# Side-chain replacements in a minibinder against an isochorismatase-like protein

The target is an isochorismatase-like domain-containing protein from Staphylococcaceae, and the sequence used may represent a single domain of it. The binder is a 66-residue minibinder that meets it with two helices.

Target sequence: MKQNSALLIMDMQNGIAKTFPGLDEIVASSNEAIETARKAGIPVIFVRVAFSKNFSEVSPNNKVFTKIKNSGQTMTTEDDSTQIISTLNIKPDDLIITKQRFSAFTGSNLDVLLSGLEVDHLILSGVATSGVVLSTAVEAFDKDFKLTFLEDASADRDIKVHDFLINNIFPKYGDVLTTKAWTEKINN

Starting binder sequence: DAARARREQQRRLLQLFQALIAEFYLGDGDDEEEFDELLDAFKQAWERNDVGSFGAFDDDDDDDDD

The target site includes helical residues V64, K67 and I68, a second helical group from S130 to D142, and a third from K160 to Y173. Loops contribute F102 and the charged stretch D156, R157 and D158.

All structures and changes in binding described here are computational predictions, not measurements. Each mutant is built from and compared with the parent, meaning the best design so far. Replacements always refer to the binder.

## Q10E and E32Q

The predicted binding outlook for Q10E with E32Q is positive. In helix 1, Q10 has no stable contact, whereas E10 forms a salt bridge with target K172. In helix 2, the previously unengaged position 32 now hydrogen-bonds to target D158, plausibly because an amide can donate to a carboxylate that glutamate would repel. Binder Y25 also gains a hydrogen bond to target D156. Neither replacement can be credited alone, and both pass into the new parent.

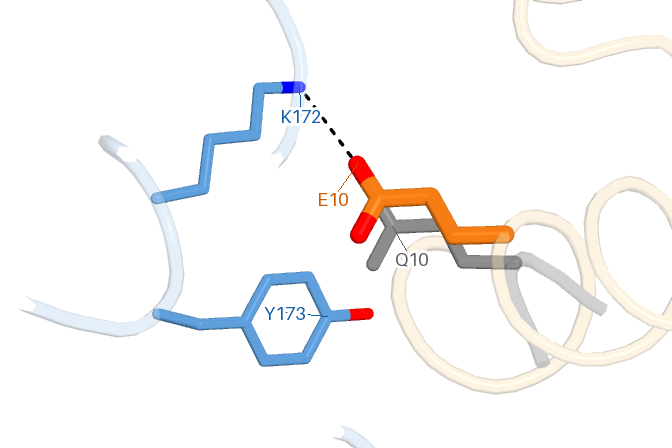
Q10E is shown near target K172 and Y173, with the old side chain in gray, the new one in orange and target residues in blue. In every panel, a dashed line is a polar contact in that particular model; some don't hold up in repeat predictions, and the text doesn't count them.

## L14M and E23W

With L14M and E23W introduced into helix 1, predicted affinity falls. Methionine keeps leucine's contacts with target L134 and I169, but W23 loses the contact that E23 makes with target K67. Binder Q18 also loses its contact with target F102 and its hydrogen bonds to the backbone of S130 and G131, suggesting a shift in how the helix sits. The parent is retained.

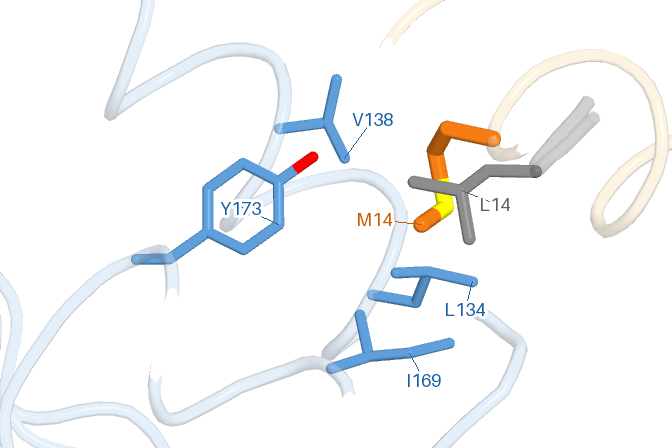
L14M is shown with target L134, V138, I169 and Y173.

## F17I and E23W

For F17I with E23W, predicted binding is much lower. In the parent, F17 of helix 1 only grazes target V161, and E23 lies against target K67. The mutant cannot be placed reliably, so its contacts are unknown. E23W also occurs in the milder preceding mutant, which casts suspicion on the shorter, branched I17 without isolating it. Neither replacement is kept.

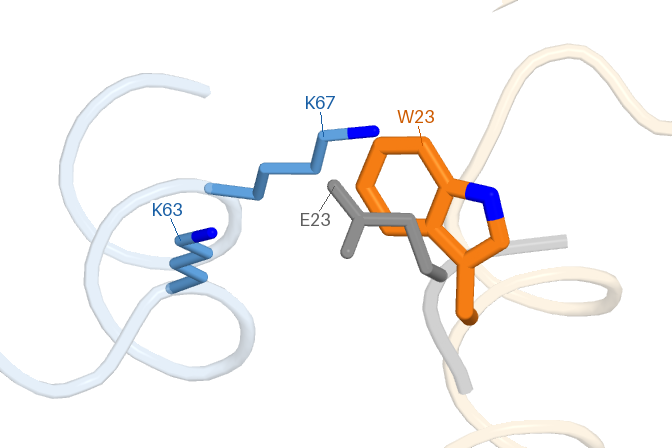
E23W is shown near target K63 and K67, with the mutant superimposed on the parent's pose.

## L14E, Q32R, D36E and L39F

The computed outlook for L14E, Q32R, D36E and L39F together is strongly negative, and no dependable binding mode emerges. In the parent, L14 contacts target L134 and I169, a nonpolar setting likely to penalize a carboxylate. Along helix 2, Q32 bonds to target D158, D36 pairs with K160, and L39 rests against K160 and V161. Larger side chains could crowd these positions, but the effects cannot be separated. The parent stands.

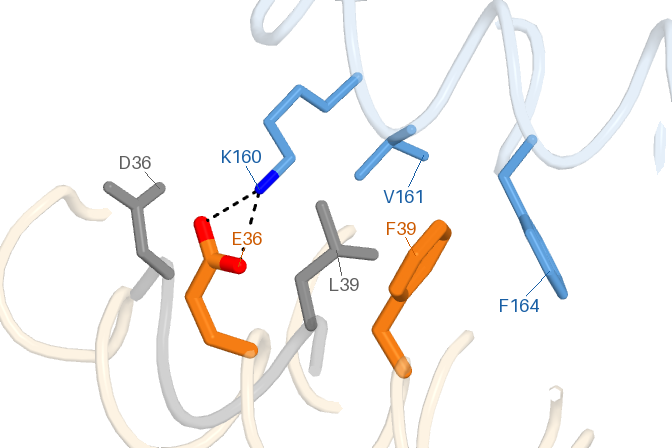
L39F and D36E are shown with target K160, V161 and F164.

## L14V

With L14V alone, modelled affinity drops. Valine still touches target L134 but exchanges I169 for V138. Elsewhere, binder L26 loses target I68 and binder L39 loses target V161. Since both side chains are nonpolar, the shorter reach or β-branching of valine probably fits less well. Leucine stays.

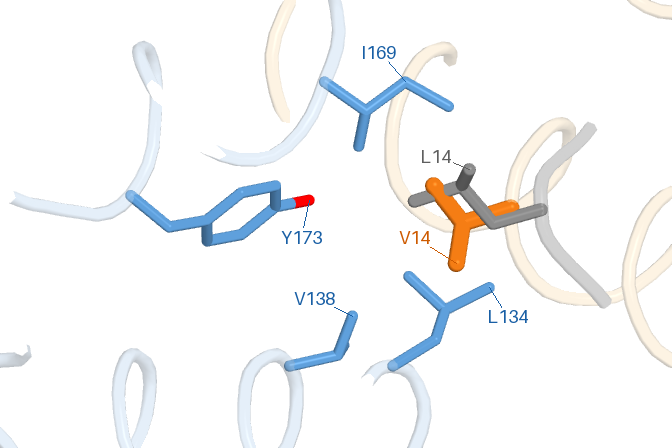
L14V is shown with target L134, V138, I169 and Y173.

## L26Y and D36S

For L26Y with D36S, computed binding is lower. L26, late in helix 1, contacts target V64, K67 and I68, whereas tyrosine keeps only V64. Serine at 36 removes an acid from the vicinity of target D158, but gives up the salt bridge to K160 and only brushes that lysine. Either loss could account for the result, and the mutant is set aside.

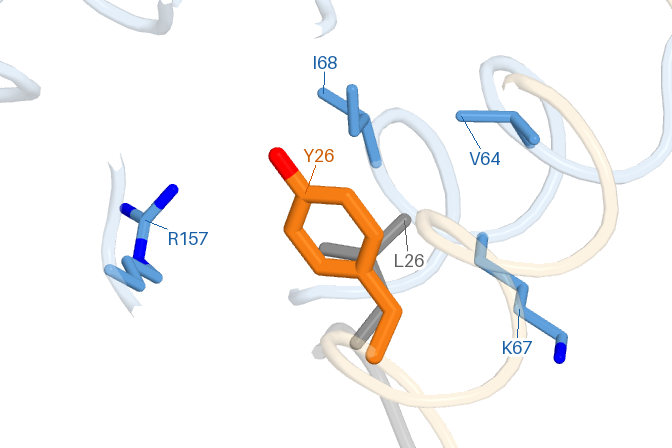
L26Y is shown with target V64, K67, I68 and R157.

## R7Q, E23N, Y25V and K43E

The predicted outlook for R7Q, E23N, Y25V and K43E is markedly negative. Position 7 loses a marginal contact with target F141, N23 stays with target K67 through a hydrogen bond, and E43 still lies against target F164. The clearest change is at 25 in helix 1, where valine keeps target R157 but cannot make tyrosine's hydrogen bonds to D156 and the D158 backbone. This is a plausible cause, though not an isolated one. The parent is unchanged.

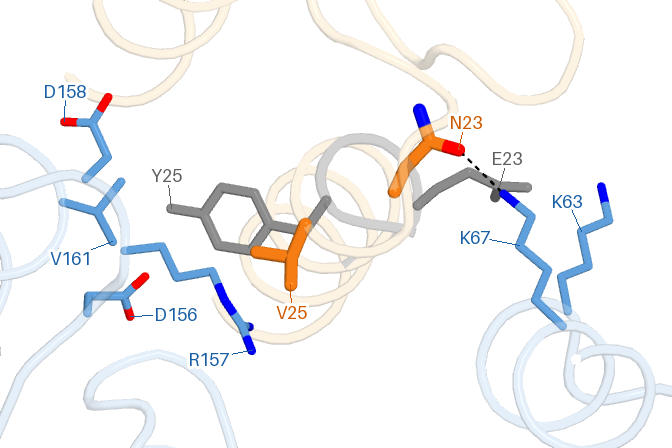
Y25V and E23N are shown with target K63, K67, D156, R157, D158 and V161.

## E10N and Y25T

With E10N and Y25T introduced, expected affinity falls sharply, and the binder's placement becomes uncertain. Asparagine lacks the charge behind the salt bridge from E10 to target K172. Threonine retains a hydroxyl but is probably too short to reach target D156 and D158 as tyrosine does. Both replacements are discarded.

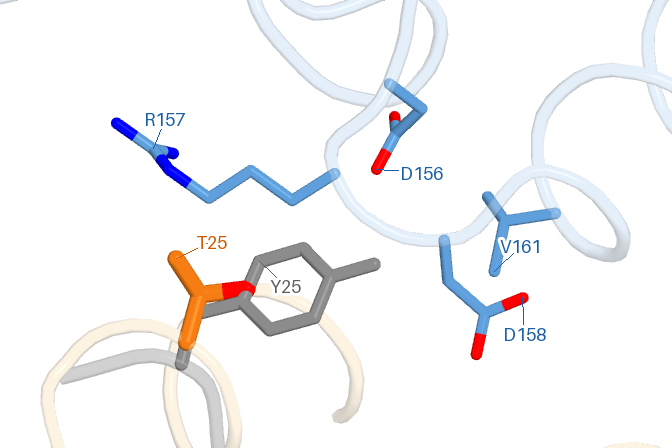
Y25T is shown with target D156, R157, D158 and V161.

## E10V and F35Q

For E10V with F35Q, predicted binding is weaker. V10 forfeits the salt bridge to target K172 and only skims Y173. F35 in helix 2 lies against target D158 and V161, whereas glutamine hydrogen-bonds to D158 and leaves V161. Binder Y25 also loses its hydrogen bonds to the target loop. The new polar contact apparently does not offset these losses, and the parent is kept.

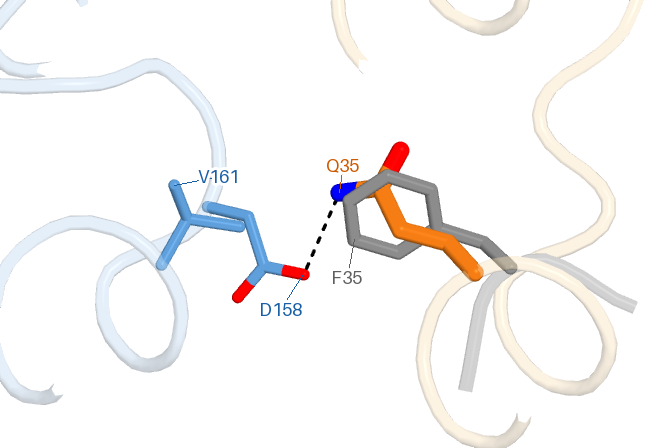
F35Q is shown with target D158 and V161.

## F35L

The modelled binding outlook for F35L is positive. Leucine preserves the contacts with target D158 and V161 using a smaller nonpolar side chain. Around it, binder Q32 gains a hydrogen bond to target K160, binder Y25 settles against D158, and binder D36 no longer sits close to that like charge. Although binder L39 and W46 lose contact with target V161 and F164, respectively, the reduced bulk seems to allow a better fit at the loop. This mutant becomes the parent.

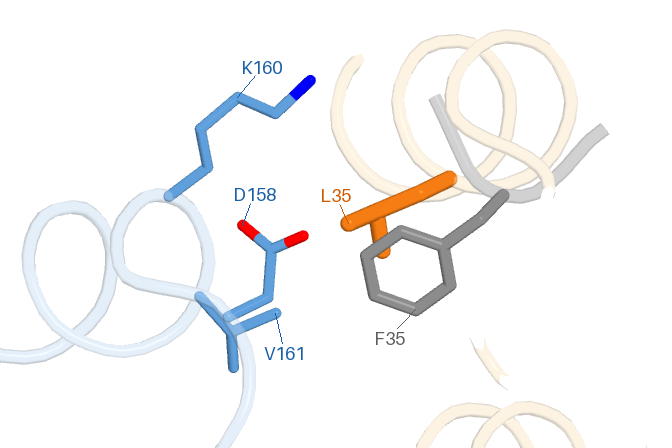
F35L is shown with target D158, K160 and V161.

## E10D and L39A

With E10D and L39A introduced, computed affinity drops steeply, and no trustworthy complex is obtained. In the current parent, E10 only lightly contacts target K172 and Y173, while L39 rests on target K160. Both replacements shorten a side chain, and alanine may also weaken packing between the binder's helices, but the cause is unresolved. Neither is carried forward.

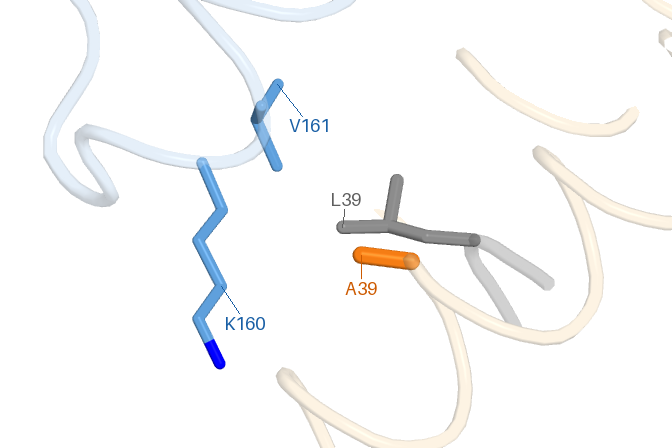
L39A is shown with target K160 and V161.

## E10L

For E10L alone, predicted binding is lower. Leucine loses even the light contacts of glutamate with target K172 and Y173. Gains elsewhere, including a salt bridge from binder D50 to K172, do not compensate. The contacts explain this poorly, though an acid near the lysine may help without a persistent bridge. E10 stays.

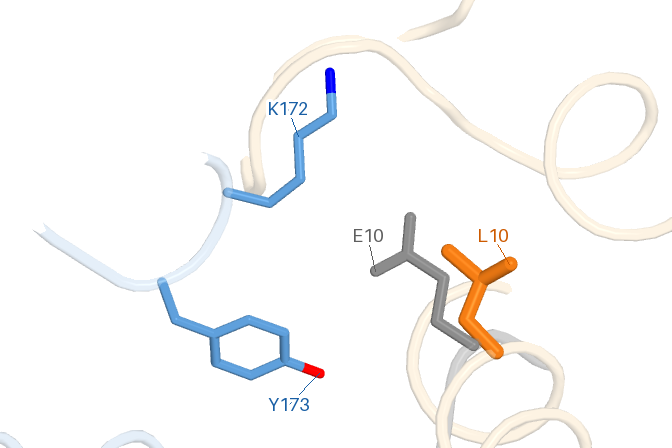
E10L is shown with target K172 and Y173.

## Y25K

The predicted outlook for Y25K is strongly negative. Lysine forms a salt bridge with target D156 and a hydrogen bond to S130, but loses tyrosine's packing along D156, R157 and D158 and its bond to the D158 backbone. As with valine and threonine, the likely deficit is the rigid ring that covers the loop and positions a hydroxyl. The parent keeps Y25.

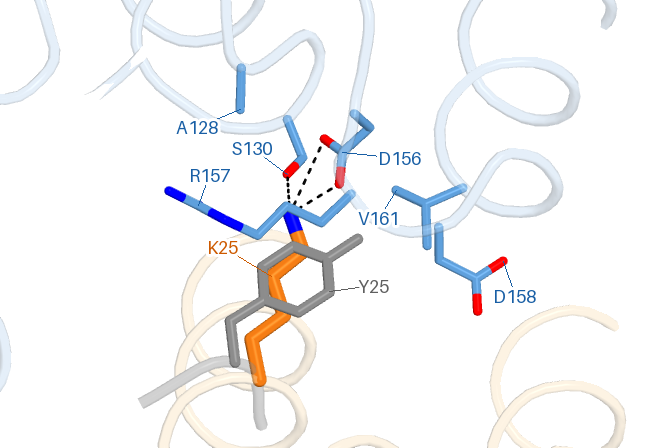
Y25K is shown with target A128, S130, D156, R157, D158 and V161.

## Q18S, G27D, F42W and W46Y

With Q18S, G27D, F42W and W46Y introduced, predicted affinity rises. In helix 1, S18 keeps the contact with target F102 and the hydrogen bonds to S135 and the S130 backbone, losing only the bond to G131. D27 adds a salt bridge to target K67 where glycine has no stable contact. In helix 2, W42 maintains contact with target F164, and Y46 keeps I169 while adding a hydrogen bond to K172.

Binder E10 now bonds to target Y173, and binder L14 moves from target I169 to V138. The added polar pairs may explain the gain, but no replacement is tested alone. All four enter the parent.

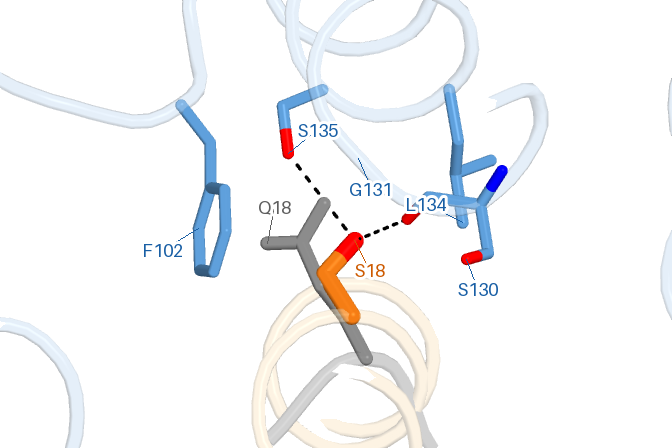
Q18S is shown with target F102, S130, G131, L134 and S135.

## E10R, I21G, Q32N and K43I

For E10R, I21G, Q32N and K43I together, modelled binding is far lower, with no reliable placement. Arginine replaces the partner of target Y173 and puts a positive charge near K172. Glycine removes the side chain that contacts target S130 and V161, and may destabilize helix 1. N32 may fall short of target D158 and K160, while I43 alters the contact with F164. Any of these could contribute, and the parent is retained.

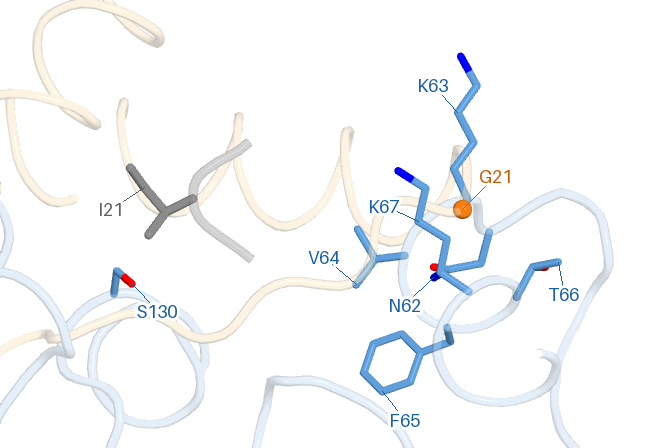
I21G is shown with target N62 to K67 and S130, with the mutant superimposed on the parent's pose.

## E10L, L14D, E23L and L26Y

The computed outlook for E10L, L14D, E23L and L26Y is strongly negative, and the binding mode is undetermined. L10 cannot hydrogen-bond to target Y173, and L23 cannot form the salt bridge that E23 now makes with K67. D14 brings charge to a position beside target V138 and Y173, and Y26 adds bulk where leucine meets K67 and I68. Their separate effects are unknown, and none is kept.

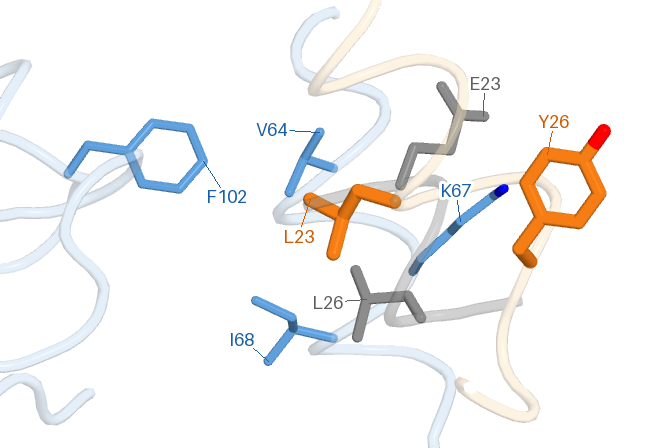
E23L and L26Y are shown with target V64, K67, I68 and F102, with the mutant superimposed on the parent's pose.

## The final design and the target's preferences

The best design carries Q10E, Q18S, G27D, E32Q, F35L, F42W and W46Y. It is predicted to bind far better than the starting binder, with a confidently modelled interface.

Final binder sequence: DAARARREQERRLLQLFSALIAEFYLDDGDDQEELDELLDAWKQAYERNDVGSFGAFDDDDDDDDD

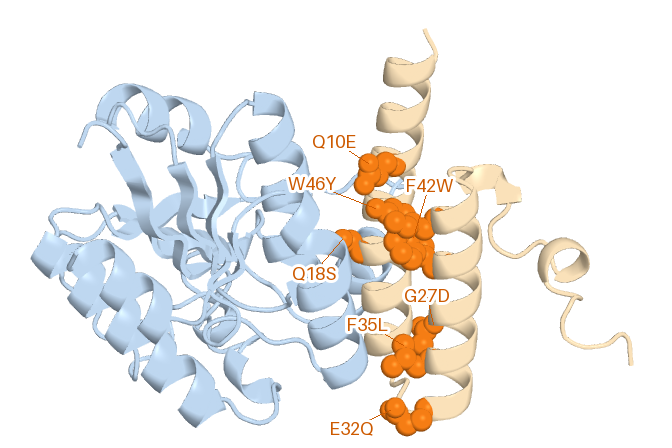
The final complex is shown with the target in pale blue, the binder in pale orange and side chains that differ from the start as orange spheres.

The predictions favor a nonpolar center, with binder L14 against target V138 and Y173, and binder F17 and I21 covering S130 and V161. Single replacements give the clearest guidance: tyrosine over lysine at 25 for the D156 to D158 loop, leucine over phenylalanine at 35, leucine over valine at 14, and glutamate over leucine at 10.

With less direct support, the models favor a small polar residue at binder position 18 near target S135, leucine at 26 beside I68, and aromatics at 42 and 46 against F164 and I169. Around the rim, binder acids at 23 and 27 face target K67, binder Q32 links D158 and K160, binder D36 pairs with K160, and binder R11 pairs with D142.

The predictions argue most clearly against removing the tyrosine at 25. Acids at 14, truncation at 21 or 39, and loss of the acid at 23 or 36 also appear best avoided, although each is tested only alongside other replacements.